# Fitting a nanobody to an FHA domain-containing protein

The target is an FHA domain-containing protein from Actinoallomurus, or possibly one domain of it. The site consists mostly of β-strands, with several small or branched hydrophobic side chains and some adjoining loop residues.

Target sequence: MPAIAVQLAGVTSVFHDRFVIGTRRDCDLVLHDPDASPLHALLIPEGDGWQVEDMGSLRGVRVNGRLCTAAPLAKGDRLRLGGTTLVVVPILP

Starting nanobody: QVQLQESGGGLVQAGDSLRLSCTTSGSISRFFIMGWFRQAPGEEREFGASILTNGYAFYADSVKGRFTISRDNAKNTVYLQMNSLKAEDTAVYYCAARRSGVIDLASSYDYWGQGTQVTVSS

Backbone model:
């Protein structure tokens, strides 16, 4: 079962199924960032790895500085959602 | 209903090793994330280590290289092998569990054991 670690401001979270990042309080990972969207990004298991999808955010999703509508994620990739940067670590089975 | 119980604490000398155990009363497979936290007198509970169902582990910098967390899903048990113990490792050690989310903040964990005292004299 694939998992992913997400590092945000020195705090690590781990997920093992699809999850939503955004400012809305019912997101799986809640951002406190006025430049992030209520439903900003969806992270989805894909094969033995993970991918990120933009959920129609205002500012977009950047992976290692590149604006993406969807992208596969690799260990150490930096996701920028508004003014917030996350470091992701996909964990292979 | 889930209960967590730590064991294996005690009084040891600096440089010694000690192995803690945490046994769950229910199936450990419900808890994707299991962890060990510790609380020194007058301090807040701090992250030590955590382990996922598949055996992937995370460690606080202060214990990395000295502590090893492991789990035996068939025995519903998580272990913390503590080597090269130091006086600053003295604390009550707590086993904790959750399904997903933050791994390194005590406030984020749903289930806790009663704690086991580890005292390291120099």
């Amino acid at each position: 079962m694939p998992a992913i670690a997400v590092q945000l401001a020195g705090v690590t979270s781990v997920f093992h199924d699809r999850f939503v990042i955004g400012t809305r309080r019912d997101c799986d990972l809640v951002l406190h960032d006025p430049d992030a969207s209520p439903l900003h990004a969806l992270l989805i298991p894909e094969g033995d790895g993970w991918q990120v999808e933009d959920m129609g955010s205002l500012r977009g999703v950047r992976v290692n500085g590149r604006l993406c509508t969807a992208a596969p994620l690799a260990k150490g990739d930096r996701l920028r959602l508004g003014g917030t940067t996350l470091v992701v670590v996909p964990i292979l089975p | 209903q889930v209960q967590l119980q730590e064991s294996g604490g005690g009084l040891v000398q600096a440089g010694d090793s000690l192995r803690l155990s945490c046994t769950t009363s229910g199936s450990i497979s419900r808890f994707f994330i299991m962890g060990w936290f510790r609380q020194a007198p007058g301090e807040e509970r701090e992250f030590g280590a955590s382990i996922l169902t598949n055996g992937y582990a995370f460690y606080a910098d202060s214990v990395k290289g000295r502590f090893t967390i492991s789990r035996d899903n068939a025995k519903n048990t998580v272990y913390l092998q503590m080597n090269s113990l130091k006086a600053e490792d003295t604390a009550v050690y707590y086993c904790a569990a959750r399904r997903s989310g933050v791994i390194d903040l005590a406030s984020s964990y749903d289930y806790w054991g009663q704690g086991t005292q580890v005292t390291v004299s120099s």

Residues are numbered sequentially along each chain, without an antibody numbering scheme. Every structure and outcome here comes from prediction rather than measurement.

In the starting model, the nanobody's CDR3 forms backbone hydrogen bonds with the target strand carrying T12 and V14. CDR2 covers target A5, T12, V14 and I91, while CDR1 reaches target H16 and the N-terminus. Each design makes one or more swaps in the incumbent, the best sequence so far, and is compared with it. Swaps always name binder residues.

## CDR1 and the CDR3 strand contact

The first design combines F32S, R98M, D104E and L105Y. Beforehand, F32 touches target M1, A3, V14 and H16, and R98 has no lasting contact. D104 lies against target V11 and T12, hydrogen bonding to the latter, and L105 also meets V11. In this variant, predicted recognition of the target improves, and all four swaps carry forward.

S32 touches only target H16, M98 stays out of contact, and E104 and Y105 keep their predecessors' partners. Elsewhere, binder L52 reaches target I91 and binder N54 hydrogen bonds to the backbone of target L92. The binder may be seated differently, but no single swap can take the credit.

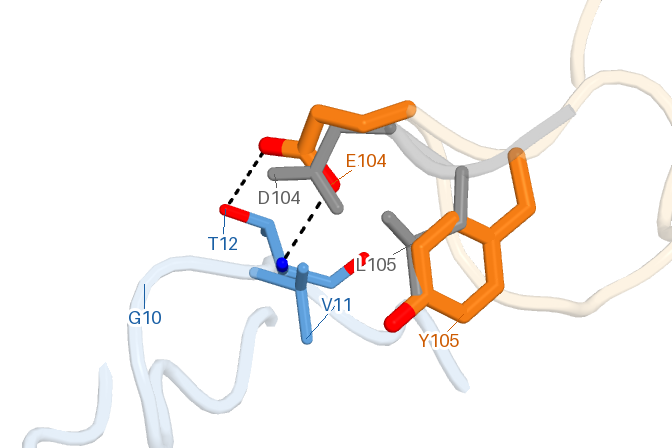
D104E and L105Y beside target G10, V11 and T12, with old side chains in gray, new ones in orange and target residues in blue. These views use one predicted model apiece and draw its polar contacts as dashes; a bond that most other predictions lack is treated as absent in the text.

Next come S32F, M98K, V102I and Y105L together. S32 touches target H16, V102 and Y105 touch target V11, and M98 has no stable partner. The computed call is that binding is down. The model cannot place this variant reliably, so contacts offer no explanation.

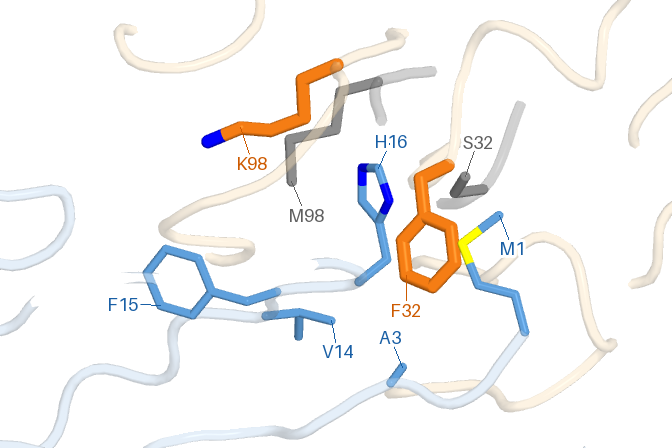
S32F and M98K, shown with target M1, A3, V14, F15 and H16.

G101K adds a long, charged side chain where glycine pairs its backbone with that of target V14. Relative to the incumbent, it makes the predicted interaction weaker. No dependable pose emerges. Glycine may be needed for its small size or for the backbone angles it allows.

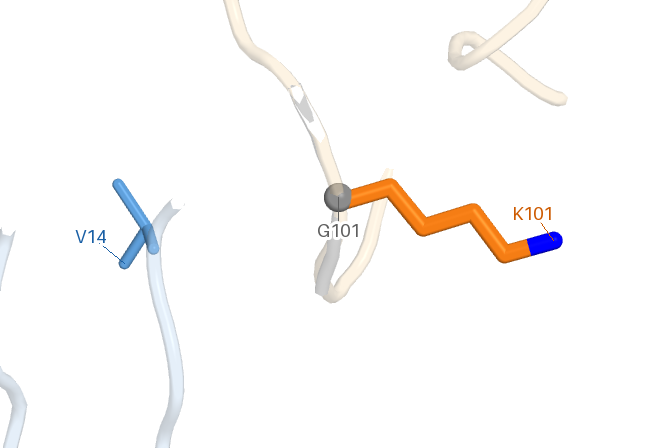
G101K next to target V14.

Another design joins S32F, V102I, E104L and Y105L. S32 meets target H16, the other three meet target V11, and E104 also touches and hydrogen bonds to target T12. In the model, this looks like a far worse binder than the incumbent. Its placement is uncertain. Leucine cannot make side-chain hydrogen bonds, which may matter at 104, but the swaps cannot be separated here.

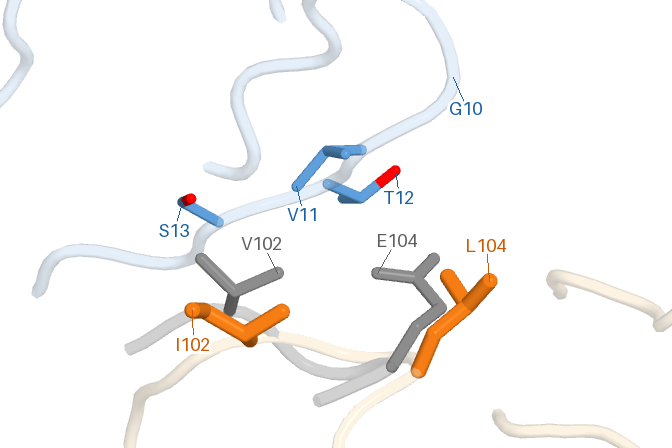
E104L and V102I along target G10 through S13.

## The CDR2 hydrophobic patch

Y56V shrinks an aromatic residue that rests on target I91. It leaves the binder's modelled hold looser than the incumbent's. V56 still touches I91, so the likely difference is that a broad ring covers this hydrophobic side chain more fully.

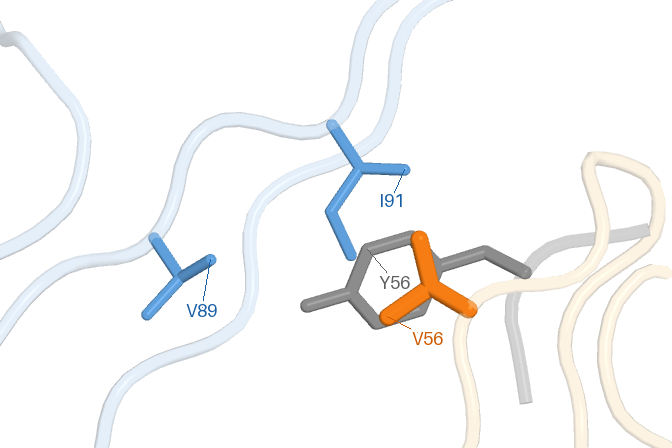
Y56V near target V89 and I91.

## The middle of CDR3 and the base of CDR1

V102T replaces a methyl group with a hydroxyl on a residue touching target V11. Predicted recognition improves, and this design becomes the incumbent. T102 keeps the V11 contact and adds a hydrogen bond to target S13, while binder S100 now meets target F15. Threonine probably suits this spot because it keeps valine's branched shape while offering a polar group to a polar neighbor.

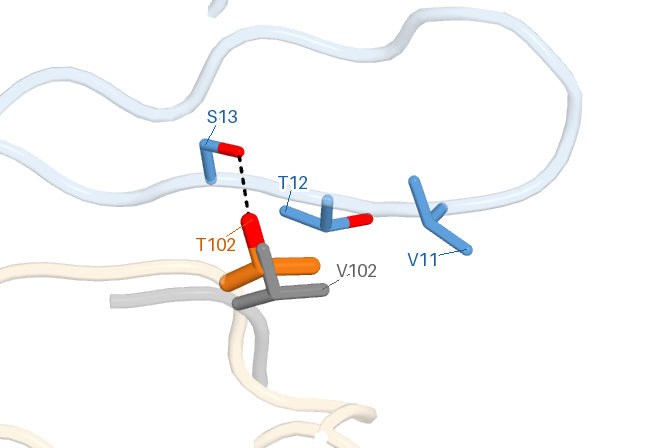
V102T beside target V11, T12 and S13.

M34V changes a CDR1 residue with no persistent target contact. The computed call is that binding is up, and the swap is kept. V34 also stays off the target, but binder N54 now touches target P93 and binder R99 rests against target H16. The effect appears indirect, perhaps through the way the loops are supported.

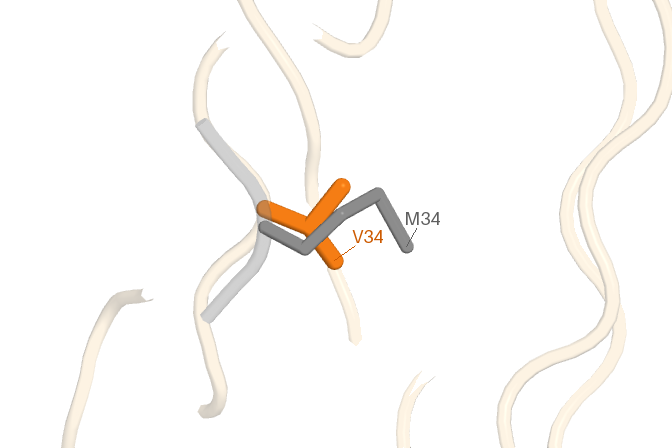
M34V, with no target residue close enough to be drawn.

## CDR3 along the target strand

G101F puts an aromatic ring on the residue that pairs with the backbone of target V14. Relative to the incumbent, the predicted interaction is far weaker. The model finds no trustworthy arrangement. As with lysine, a side chain here may obstruct the close approach of the backbones.

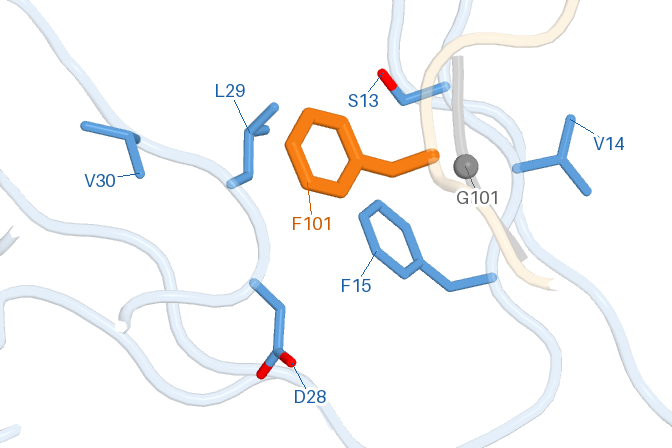
G101F laid onto the earlier design's pose, with target S13 through F15 and D28 through V30.

Y105V shortens a side chain lying against target V11. This variant is predicted to be a worse binder than the incumbent. V105 makes no lasting contact, and binder R99 stops resting on target H16. Valine may lack the reach to cover V11.

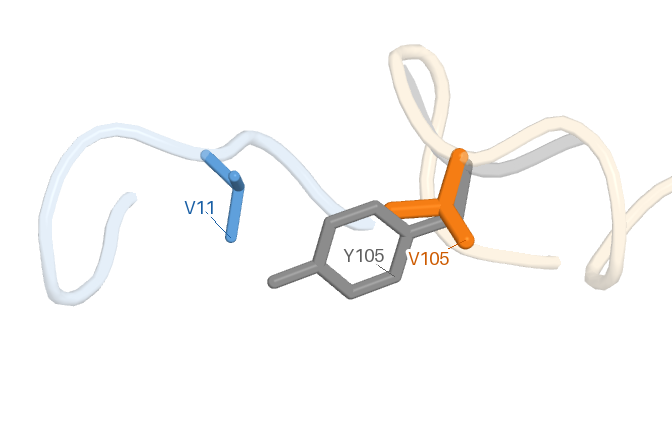
Y105V near target V11.

S100M replaces a serine that touches target F15 and hydrogen bonds to the backbone of target H16. It leaves the modelled hold looser. M100 still meets F15, but the hydrogen bond is gone. Binder S32 gains a hydrogen bond to H16, while binder I33, N54 and I103 lose contact with target H16, P93 and V14, respectively. A small hydroxyl-bearing residue seems to fit better than a long nonpolar one.

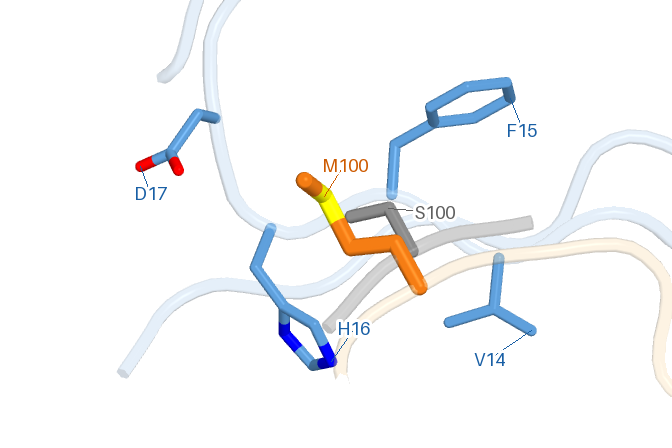
S100M beside target V14 through D17.

S100I tries a branched side chain in place of the same serine, next to target F15 and H16. Predicted recognition is far poorer than in the incumbent. Again the F15 contact survives and the hydrogen bond does not. Binder I33 and N54 lose their contacts with target H16 and P93, and the salt bridge from binder R99 to target D17 breaks. Bulk close to the backbone may be harder to accommodate than flexible methionine.

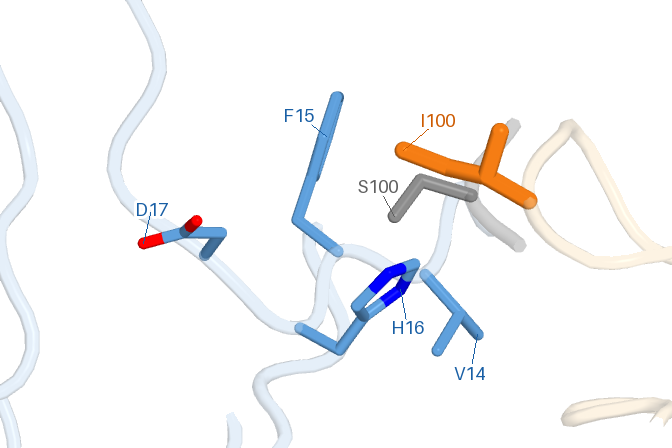
S100I beside target V14 through D17.

## Around target H16 and the N-terminus

S32N enlarges a polar residue that touches target H16. The computed call is that binding is down. N32 still meets H16, but binder R99 loses its packing there and its salt bridge to target D17. The larger side chain may disturb the arginine's position.

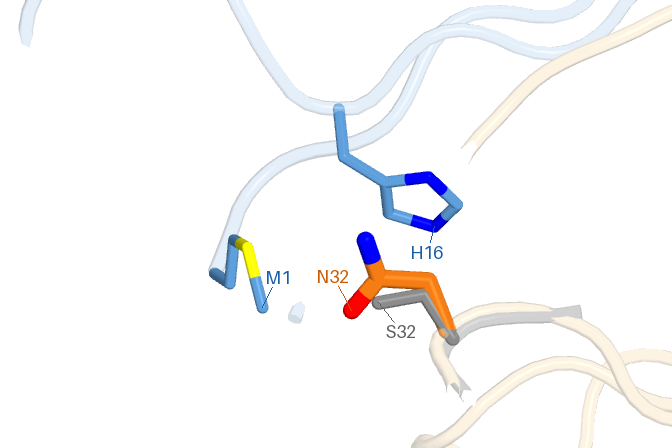
S32N with target M1 and H16.

T53W introduces a large ring at a CDR2 position with no stable target partner. Relative to the incumbent, it makes the predicted interaction far weaker. W53 reaches target M1, but binder S32 and I33 let go of target H16, and binder N54 leaves target P93. The new contact plausibly comes at the price of displacing the surrounding loops.

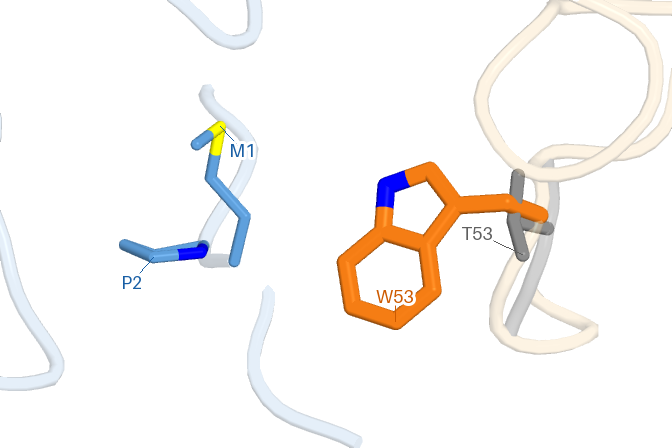
T53W near target M1 and P2.

R99K keeps the positive charge of an arginine that lies against target H16, hydrogen bonds to it through its own backbone, and forms a salt bridge with target D17. In the model, this looks like a worse binder than the incumbent. K99 retains only the backbone hydrogen bond. Charge alone appears insufficient: arginine's length and flat guanidinium group probably let it engage histidine and aspartate together.

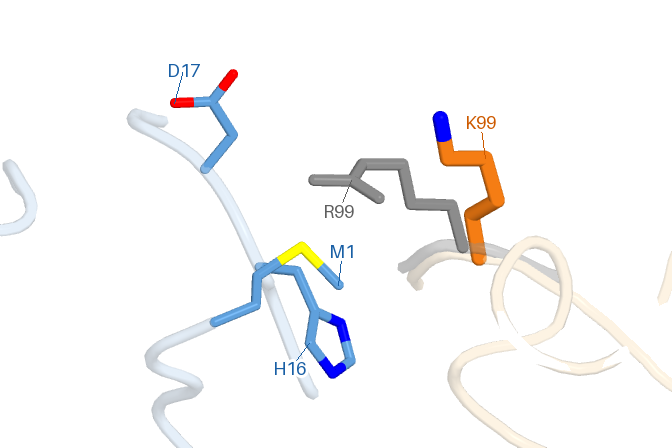
R99K with target M1, H16 and D17.

## CDR3 opposite target V11 to V14

Y105L restores the starting residue where tyrosine touches target V11. It leaves the predicted hold looser. L105 has no lasting contact, and binder R99 again loses its packing on target H16. Leucine does reach V11 in the starting model, so length alone is an unlikely explanation. In the present setting, the aromatic ring seems to maintain that contact better than leucine or valine.

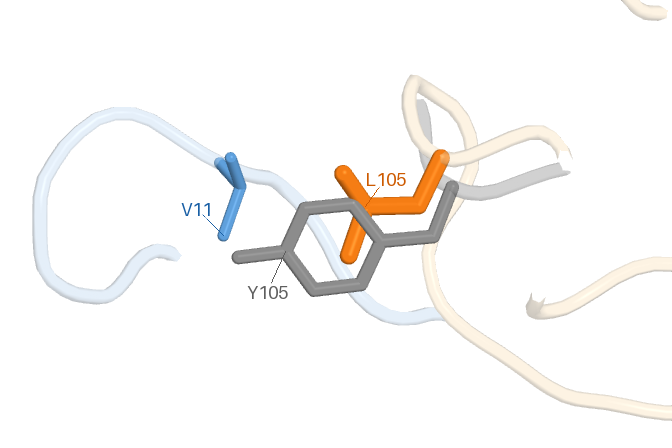
Y105L near target V11.

E104H replaces a glutamate that, in the incumbent, touches target V11 and T12 and hydrogen bonds to the T12 backbone. Predicted recognition is poorer. H104 preserves these interactions, and binder R99 even gains a hydrogen bond to the backbone of target H16. The contacts do not explain this result.

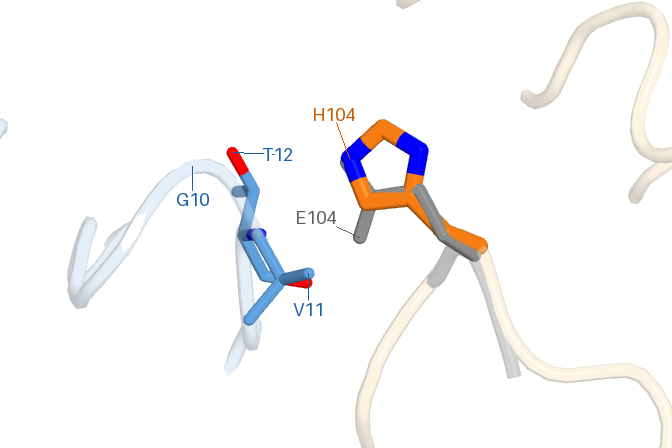
E104H beside target G10, V11 and T12.

E104L places a nonpolar side chain at the same spot by target V11 and T12. The computed call is that binding is down. L104 keeps only V11, while binder L52, N54 and F58 lose target I91, P93 and A5, respectively. The polar link to T12 may help seat the binder, although histidine shows that this link is not enough to match glutamate.

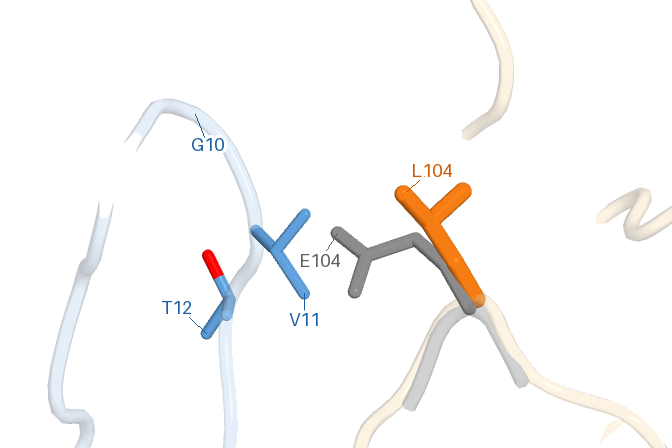
E104L beside target G10, V11 and T12.

G101W places the largest side chain on the glycine paired with target V14. Relative to the incumbent, the predicted interaction is far weaker. The complex cannot be modelled with confidence. Together with lysine and phenylalanine, this suggests little tolerance for bulk, though small replacements are untested.

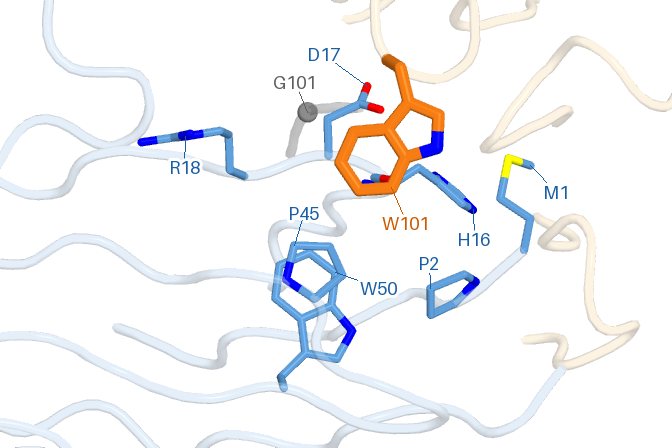
G101W laid onto the earlier design's pose, with target residues including M1, H16, D17 and W50.

T102S removes a methyl group from the threonine that touches target V11 and hydrogen bonds to target S13. This variant is predicted to be a worse binder than the incumbent. S102 keeps the hydrogen bond but loses V11, and binder N54 parts from target P93. Valine supplies the packing and serine the hydrogen bond, so threonine likely does better by supplying both.

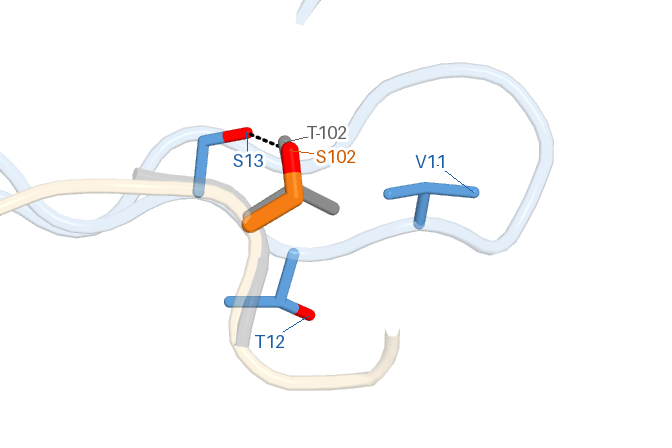
T102S beside target V11, T12 and S13.

## The whole interface

The best design is the one formed by adding M34V. It carries F32S, M34V, R98M, V102T, D104E and L105Y, has a confidently modelled interface, and is predicted to bind far better than the starting nanobody.

Final sequence: QVQLQESGGGLVQAGDSLRLSCTTSGSISRFSIVGWFRQAPGEEREFGASILTNGYAFYADSVKGRFTISRDNAKNTVYLQMNSLKAEDTAVYYCAAMRSGTIEYASSYDYWGQGTQVTVSS

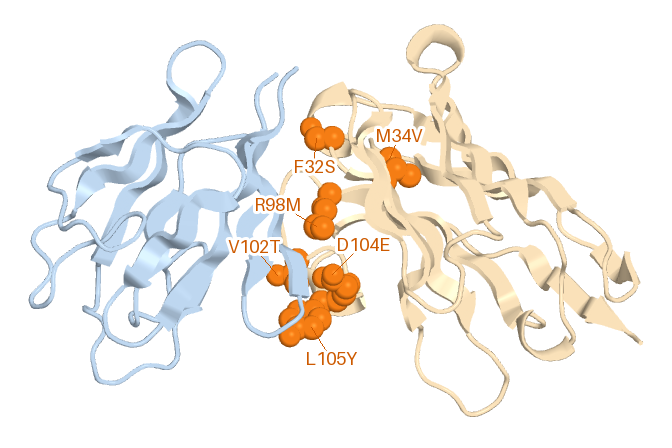
The final complex, with the target in pale blue, the binder in pale orange and side chains that differ from the start as orange spheres.

The predictions favor a CDR3 that lies closely along the target strand, with binder G101 and I103 pairing with the backbones of target V14 and T12. Around them, they favor serine at 100 for the backbone of target H16, threonine at 102 for target V11 and S13, glutamate at 104 beside target T12, and tyrosine at 105 over V11. Arginine at 99 extends the interface across target H16 and D17.

Beyond CDR3, the favored binder covers the hydrophobic patch of target A5, V14 and I91 with L52, Y56 and F58, while its N54 meets target L92 and P93. Its small S32 sits with I33 against target H16, and valine at 34 appears to help indirectly.

The predictions argue against bulk at 53 or 101, larger nonpolar residues at 100, and trading the rings at 56 and 105 for smaller aliphatic side chains. Even conservative swaps such as S32N, R99K and T102S are disfavored, which suggests that this site wants a close match of shape as well as of charge and polarity.